Designing a minibinder against a nematode SXP/RAL-2 protein

This site poses a problem of mixed chemistry. Its helices present leucine, isoleucine, methionine and aromatic side chains among lysines and histidines, so a binder has to cover greasy surface without stranding polar groups. The target is an SXP/RAL-2 family protein with an Ani s 5-like cation-binding domain, from Steinernema hermaphroditum. All structures and binding changes here come from a computational model, and none is measured.

Target sequence: MKYLVAILALSALAYGQEAEANGVVEGTAVDAAGGAHHEHFKHPPIIEEAIKSFSAKGKEALKQIGKEAMEAFKKGQPIDKDQLMAKLKEASPEDAQKLDDAHKKLEDEVKTLSPAAQAVHDLAKKMHEAGKKPSAADIQAYAKGLKELPDGDRAKYFALFPSAKDFFDGPHFQDALEGKTEWGKKQ

Starting binder, 64 residues: MKEETKKKLEKMSLEELGRLIDKEYPKLAIAILRGTEPPQYIKEIADYLELAIEVYKEKKRKAQ

Modelled complex:
């Protein structure tokens, strides 16, 4: 069941970005060298390292997969993650393997975290795997889990998931804690 | 935020916008294929991409 469009439509309205969009580029040098826009949408470092090692074929395939996903989003169509992964495997089986290996390595690193931090990760996994719009309650549980972590455990979690730090420090975290994440329909 | 971000994207050239869009598509792909970050991450990337594409198309239309 593919509900990524519904997830996209509801979740992001509540998380409208700052006016500068994480140091938005004015079409200057920051843009050319991997500008601020790249930096504020960071994947886990383990995943980023694997992507750096992708062949030109693998990088092109990722671009085409992103385009296909974006077209499905615009048309309100579900996104079939298995079909998209199959496209990566077809274009570059070696790069698809690199991504799978990196994902397994990331999951192994999560196993070194405290049980509470692993539970927070399990919430994120369940929401992604469900393939449907996360409820305000699901997002609230994730936010509460992050807040309730001891500072040291939370720091280790953020080292694996920098985007979680951005969420925790971001302007919408308090709304998530209160179960109001679907609230910011317009910004 | 959307209007502020849109204004900043509008200051970029067609070439700069094209390169930005090409760099953001892989980010969206990875978030979908292997994302286990906060549930809003995919939406943030997709919204930014949608806005950038919208600005690109309008700027290209005006360039005639």
């Amino acid at each position: 069941m593919k509900y990524l469009v519904a997830i996209l439509a509801l979740s992001a309205l509540a998380y409208g970005q700052e006016a500068e969009a994480n140091g938005v580029v004015e079409g200057t040098a920051v843009d050319a060298a991997g500008g601020a826009h790249h930096e504020h949408f960071k994947h886990p470092p383990i995943i980023e390292e694997a992507i750096k090692s992708f062949s030109a074929k693998g990088k092109e395939a990722l671009k085409q997969i992103g385009k296909e996903a974006m077209e499905a989003f615009k048309k309100g169509q579900p996104i079939d993650k298995d079909q998209l992964m199959a496209k990566l495997k077809e274009a570059s089986p070696e790069d698809a393997q690199k991504l799978d290996d990196a994902h397994k390595k990331l999951e192994d690193e999560v196993k070194t975290l405290s049980p509470a931090a692993q539970a927070v990760h399990d919430l994120a996994k369940k929401m992604h795997e469900a393939g449907k719009k996360p409820s305000a309650a699901d997002i609230q549980a994730y936010a509460k889990g992050l807040k309730e972590l001891p500072d040291g455990d939370r720091a280790k979690y953020f080292a694996l998931f920098p985007s979680a730090k951005d969420f925790f420090d971001g302007p919408h975290f308090q709304d998530a804690l209160e179960g109001k994440t679907e609230w910011g329909k317009k910004q | 935020m959307k209007e502020e971000t849109k204004k900043k994207l509008e200051k970029m050239s067609l070439e700069e916008l094209g390169r930005l869009i090409d760099k953001e598509y892989p980010k969206l792909a990875i978030a979908i294929l292997r994302g286990t970050e906060p549930p809003q991450y995919i939406k943030e990337i997709a919204d930014y991409l949608e806005l950038a594409i919208e600005v690109y198309k309008e700027k290209k239309r005006k360039a005639q």

The binder meets the target through its second helix, a short loop at positions 35 to 38, and its third helix. Each candidate is compared with the baseline, the best design up to that point.

1. Introduced into the starting binder, R34W with K43M is predicted to be neutral for binding. Arg34, at the end of helix 2, lies against target Leu99 and His103 and forms a salt bridge with Asp100. Tryptophan turns that bridge into a hydrogen bond and also reaches target Met85 and Leu88. In helix 3, Met43 finds target Leu8 and Gly184, where lysine had no lasting partner. The binder's Glu37 loses its backbone hydrogen bond to target His128, so gains and losses may cancel.

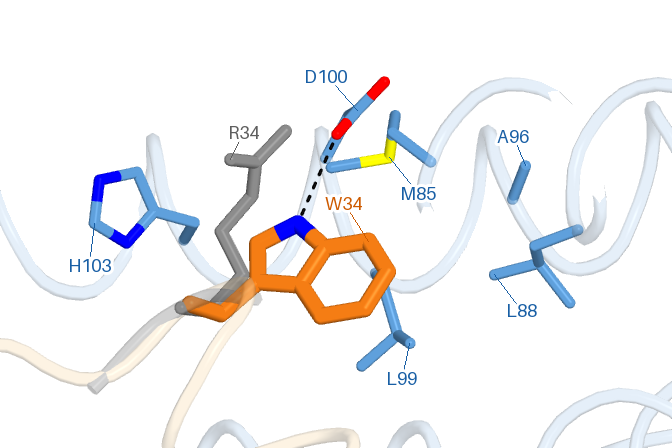
R34W near target Met85, Leu88, Leu99, Asp100 and His103, with the old side chain gray, the new one orange and target residues blue. Only one of the repeated predictions is pictured each time, with dashes for its possible hydrogen bonds; the text counts only contacts that most of the models share.

2. Status of L28W with K43D: predicted affinity falls below the baseline. Leu28 in helix 2 rests on target Met70. Tryptophan extends to Ala69 and Phe73 and hydrogen-bonds to the backbone of Gly66, while the binder's Asp43 only grazes target Phe73 and Lys133. The added contacts do not explain the loss. The bulky ring may seat the binder less well, or the new acid may be poorly accommodated.

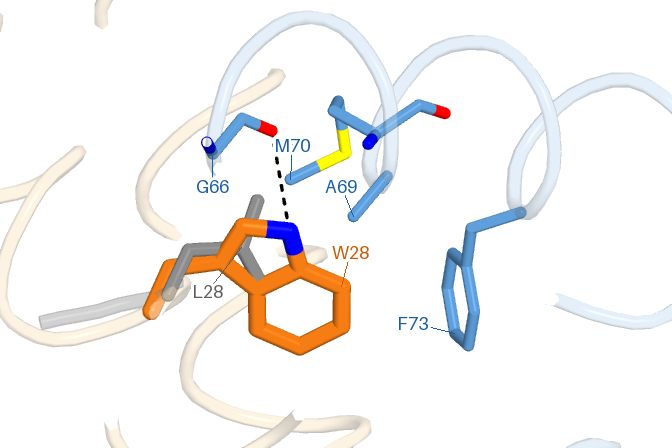
L28W beside target Gly66, Ala69, Met70 and Phe73.

3. The model estimates that M1L, T36W and A46M together leave binding about unchanged. Thr36 in the loop touches target His121 and Lys125, and tryptophan adds His103, His128 and Phe161. Met46 in helix 3 meets target Phe73, Leu1 has no regular contact, and the binder's Glu50 leaves target Met70. The loop evidently has room for a large ring, though this combination gains nothing from it.

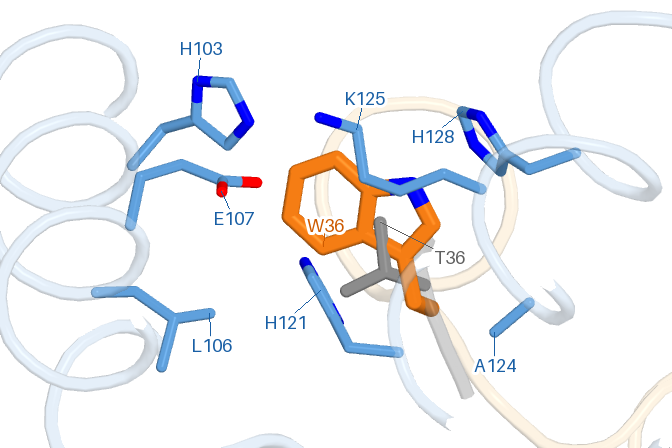
T36W among target His103, His121, Lys125 and His128.

4. Introduced together, A29H, L33V and E44Y are a large predicted setback for binding. The model cannot place this candidate reliably, so any explanation rests on the baseline. There, Ala29 in helix 2 sits against target Leu62 and Ile65, Leu33 reaches Ile65, Leu84 and Met85, and Glu44 in helix 3 only brushes Phe41. Histidine could crowd a greasy space suited to a methyl group, and valine could fall short of leucine's partners, but neither edit is tested alone.

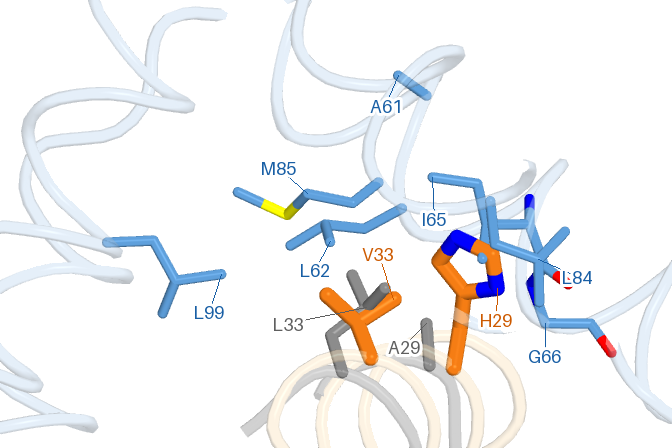
L33V and A29H, laid onto the baseline pose, near target Leu62, Ile65, Leu84 and Met85.

5. Status of Y25E with Y41D: affinity is predicted to decline. Tyr25 in helix 2 spans target Lys63, Gly66, Lys67 and Met70, whereas glutamate keeps only the lysines. Tyr41 in helix 3 leans on target Phe41 and Ser163, which aspartate scarcely reaches. Placing an acid beside lysines looks attractive, but it apparently cannot repay the loss of two broad aromatic surfaces.

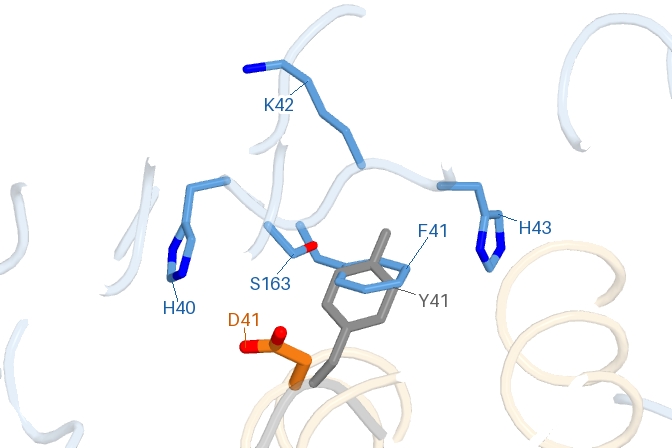
Y41D beside target His40, Phe41 and Ser163.

6. The model estimates that K23F, L28M and I32L, all in helix 2, weaken binding sharply. Phe23 finds no stable partner. Met28 adds target Ala69 and Phe73 to the Met70 contact, and Leu32 keeps target Ile79 while exchanging Lys81 for Ala69. The binder moves, and its Glu37 loses the backbone hydrogen bond to target His128. These modest changes do not readily account for so large a drop.

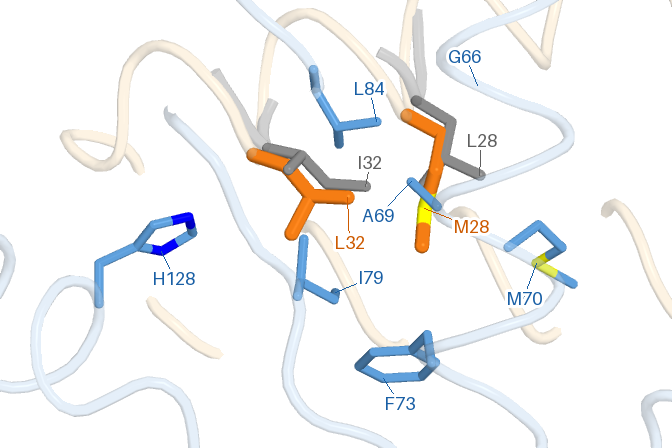
I32L and L28M near target Ala69, Met70, Phe73 and Ile79.

7. In this binder, E37I with L49Y is a severe setback for predicted binding, and no dependable bound structure emerges. In the baseline, the loop's Glu37 touches target Pro44 and Ser163 and makes its backbone hydrogen bond to His128, while Leu49 in helix 3 covers target Met70. A branched, nonpolar isoleucine might distort the loop, or tyrosine might be too large at position 49. The two possibilities cannot be separated.

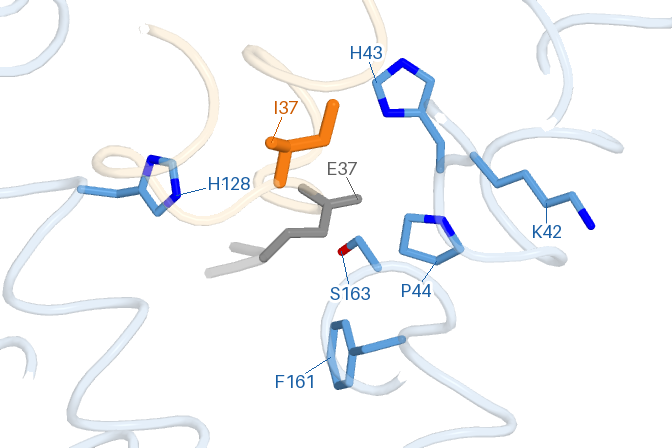
E37I, laid onto the baseline pose, near target Pro44, His128 and Ser163.

8. Status of R34L with Q40L: predicted affinity improves, and this candidate becomes the baseline. Leu34 gives up arginine's salt bridge and Leu99 contact, keeps target His103 and gains Pro44 and Ile47. At the start of helix 3, Gln40 only skimmed target Ile139 and Phe167, and leucine now rests on Thr181. As the binder resettles, its Pro39 gains target Ile139 and Tyr142, and its Glu37 hydrogen-bonds to target Ser163. Better nonpolar packing plausibly outweighs the lost charge pair, though the two edits share the credit.

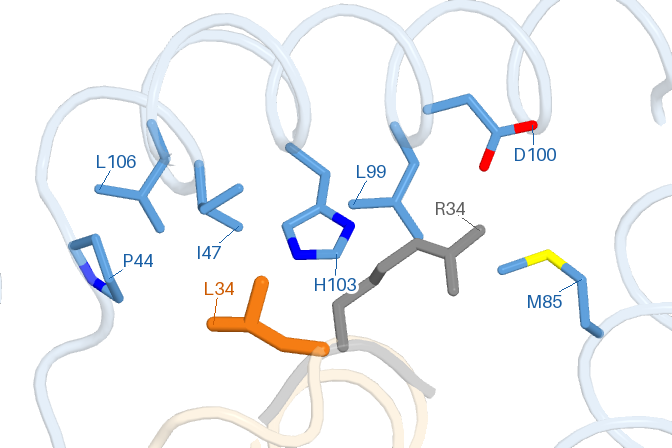
R34L among target Pro44, Ile47, Leu99, Asp100 and His103.

9. The model estimates that I30V, E44N and D47E make little difference to binding. Val30 in helix 2 retains target His43, Ile51 and Leu62 but, being shorter than isoleucine, loses Leu99. In helix 3, Asn44 touches target Phe41 as glutamate did, and Glu47 sits closer against target Phe73 than aspartate. The pocket around position 30 seems to tolerate a slightly smaller hydrophobe. The baseline is unchanged.

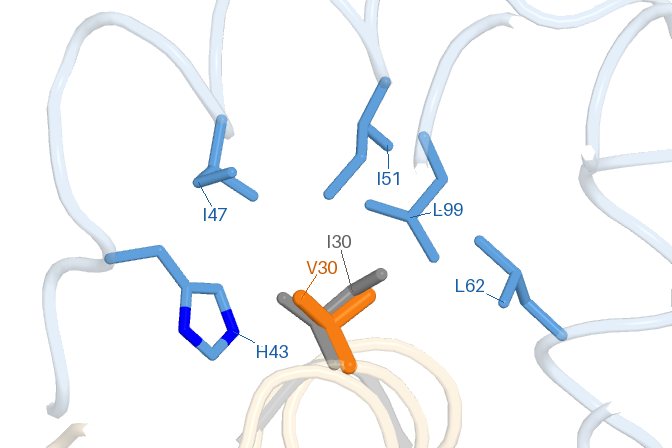
I30V among target His43, Ile51, Leu62 and Leu99.

10. Introduced into the baseline, K27R, G35N and P39I are an expected setback for binding. Arg27 in helix 2 preserves lysine's contacts with target Phe41 and His43 and adds a hydrogen bond to the Phe41 backbone. Asn35 meets target His128 and Glu129, where glycine had only glancing contacts. Ile39 keeps target Met127 and Pro134 and gains His128, but loses proline's hold on Ile139 and Tyr142. The Glu37 backbone bond to target His128 also goes. Glycine and proline often shape turns, so replacing both may disturb the loop.

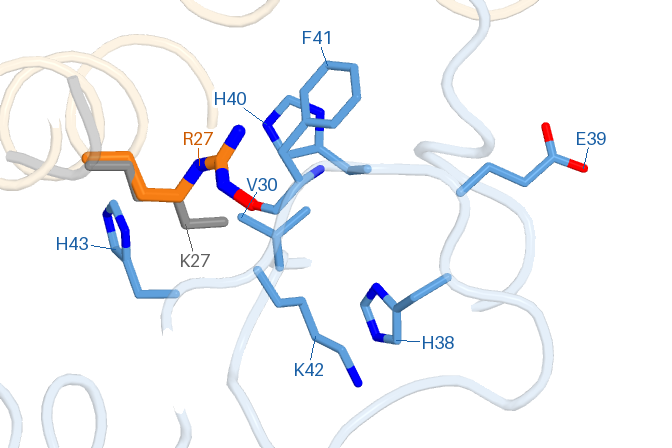
K27R beside target His40, Phe41 and His43.

11. Status of A31V with K43F: computed affinity is lower than the baseline's. Ala31 in helix 2 only brushes target His43, while valine presses on Phe41. The binder's Lys43 now lies along target Phe73, Trp183 and Gly184, and phenylalanine trades Gly184 for Lys132, Lys133 and Pro134. Meanwhile the binder's Lys27 loses its backbone hydrogen bond to target His43, and Leu34 swaps target Pro44 for Leu99. The extra bulk may cost more in fit than it returns in contact.

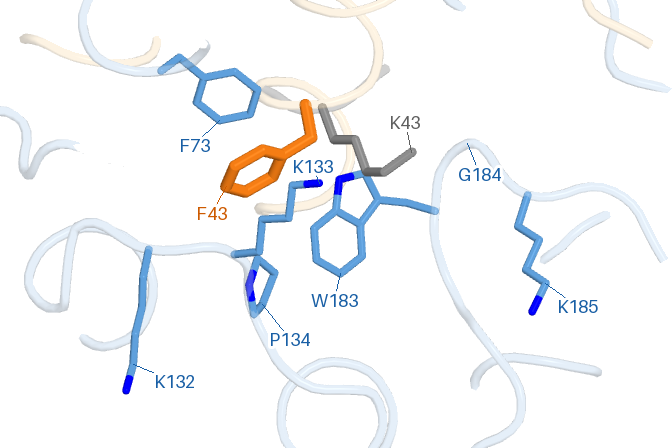
K43F near target Phe73, Lys132, Lys133, Pro134 and Trp183.

12. The model estimates that Y25V with L40H greatly diminishes binding. Val25 keeps target Lys63 and Gly66 but cannot reach Lys67 or Met70. His40 touches target Phe167 instead of leucine's Thr181, bringing a polar ring to a greasy neighbor. The binder's Glu44 and Glu50 also lose target Phe41 and Met70, respectively. As in candidate 5, removing Tyr25 accompanies a decline, which suggests that its reach matters, although both candidates carry another edit.

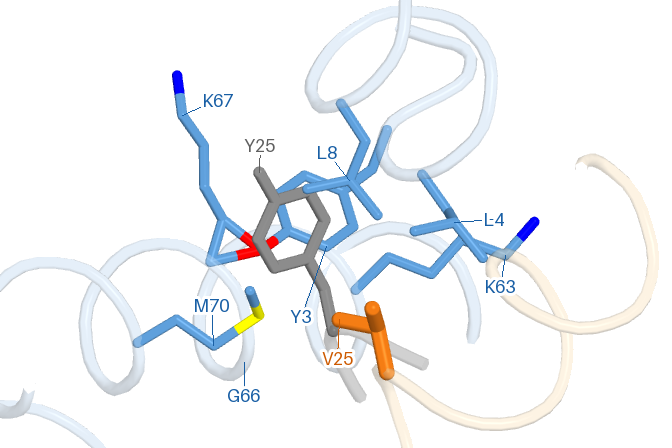
Y25V beside target Lys63, Gly66, Lys67 and Met70.

13. Introduced into this binder, I32L with E44D is a predicted setback. Leu32 keeps target Ile79 and exchanges Lys81 for Leu84, while Asp44 still touches target Phe41. Elsewhere the binder's Ile30, Pro39 and Ile42 lose target Leu99, Pro134 and Trp183, respectively, although its Leu40 gains Trp183. I32L also appears in candidate 6, hinting that isoleucine's shape positions helix 2 better, but it is never isolated.

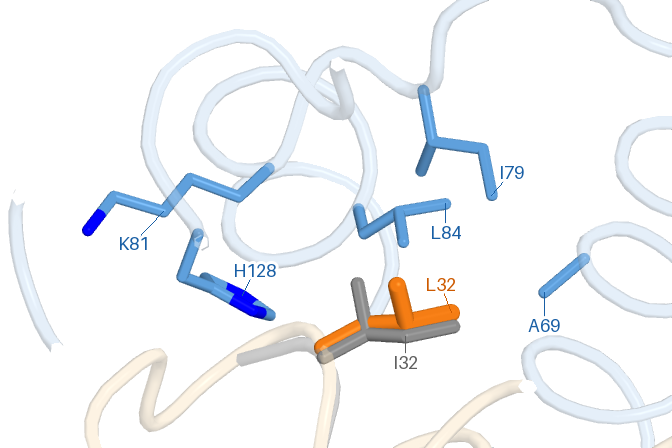
I32L near target Ile79, Lys81 and Leu84.

14. Status of M1S, L40W and K62A: predicted affinity rises, and all three edits pass into the baseline. Leu40 rested on target Thr181, whereas tryptophan settles among Met127, Ile139, Tyr142, Phe167 and Trp183. This hydrophobic, aromatic cluster suits a large indole ring. Near the binder's ends, Ser1 only grazes target Ala19, and position 62 stays clear of the target. L40W is therefore the likeliest source of the gain, though it is not tested alone.

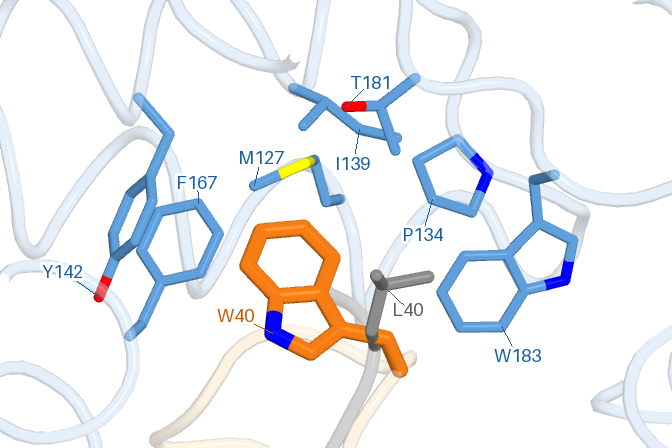
L40W among target Met127, Ile139, Tyr142, Phe167 and Trp183.

15. The model estimates that L20A, A31I and D47E leave binding much as it was. Ala20 in helix 2 comes just within reach of target Ala36, and Glu47 loses aspartate's faint contacts with target Leu8 and Glu18. Ile31, larger than alanine, reaches target Phe41, while the binder's Lys27 loses both that contact and its backbone bond to target His43. The binder's Glu37 regains hydrogen bonds to target His128 and Ser163, which may compensate. The baseline stands.

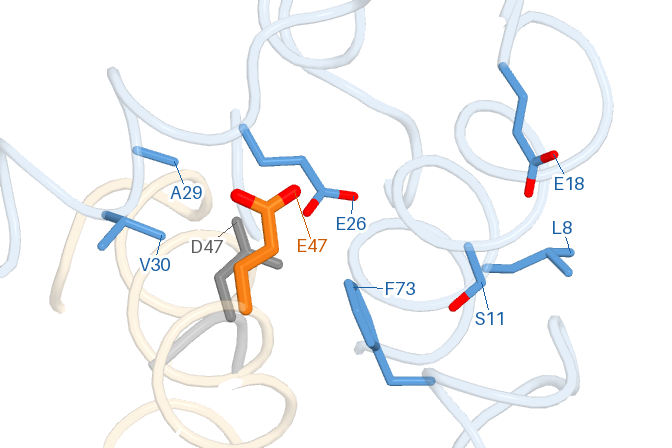
D47E near target Leu8, Ser11, Glu18 and Phe73.

16. Introduced into the baseline, T5I, E24N and A31I are predicted to be neutral and are not kept. Position 5, in helix 1, has no consistent target contact either way. Asn24 in helix 2 loses glutamate's hydrogen bond to target His40. Ile31 again meets target Phe41 as Lys27 lets go of Phe41 and His43, and the binder's Glu37 recovers its backbone bond to target His128. The repeated pattern suggests that A31I exchanges one set of contacts for another.

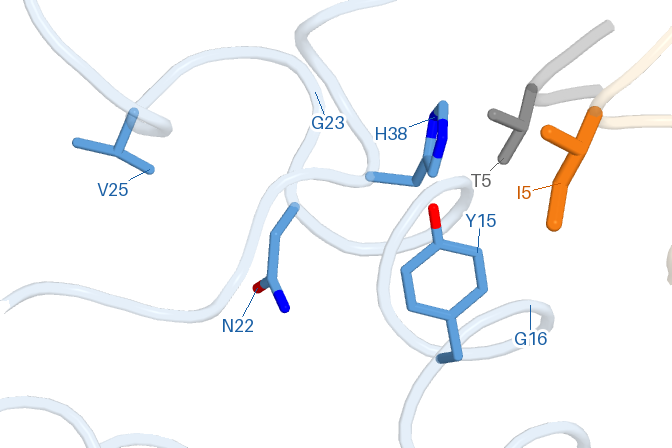
T5I with target Tyr15, Gly16, Asn22 and Val25.

The best design is candidate 14, which differs from the start by M1S, R34L, Q40W and K62A. It is predicted to bind far better than the starting binder, and its interface is modelled with confidence.

Final sequence: SKEETKKKLEKMSLEELGRLIDKEYPKLAIAILLGTEPPWYIKEIADYLELAIEVYKEKKRAAQ

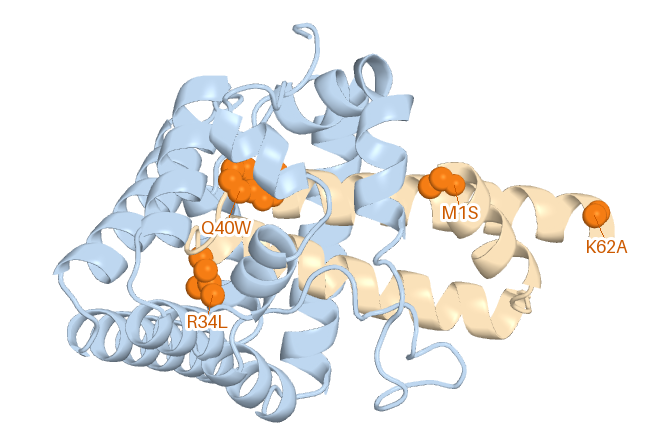
The final complex, with the target pale blue, the binder pale orange and the side chains that differ from the start as orange spheres.

The predictions favor well-fitted hydrophobic side chains on both sides of the binder's loop. Position 40 does best with tryptophan in the target cluster around Met127, Tyr142 and Phe167, and position 34 with leucine against target Ile47, Leu99 and His103. The salt bridge to target Asp100 appears dispensable. Along helix 2, the model favors keeping Tyr25 across target Lys63 to Met70, a small Ala29 against Leu62 and Ile65, isoleucine or valine at 30 near Ile51, and Leu33 against Leu84 and Met85. The binder's Leu28 and Ile32 by target Phe73, its Tyr41 by target Phe41, and its Gly35, Glu37 and Pro39 around the turn are also best retained.

The predictions disfavor shrinking the tyrosines or replacing them with acids, placing histidine at 29 or 40, and remodelling the loop's turn. Added bulk at 28, 31, 36 or 43 brings new contacts without a predicted gain. Because every candidate combines edits, these preferences for individual positions remain inferences.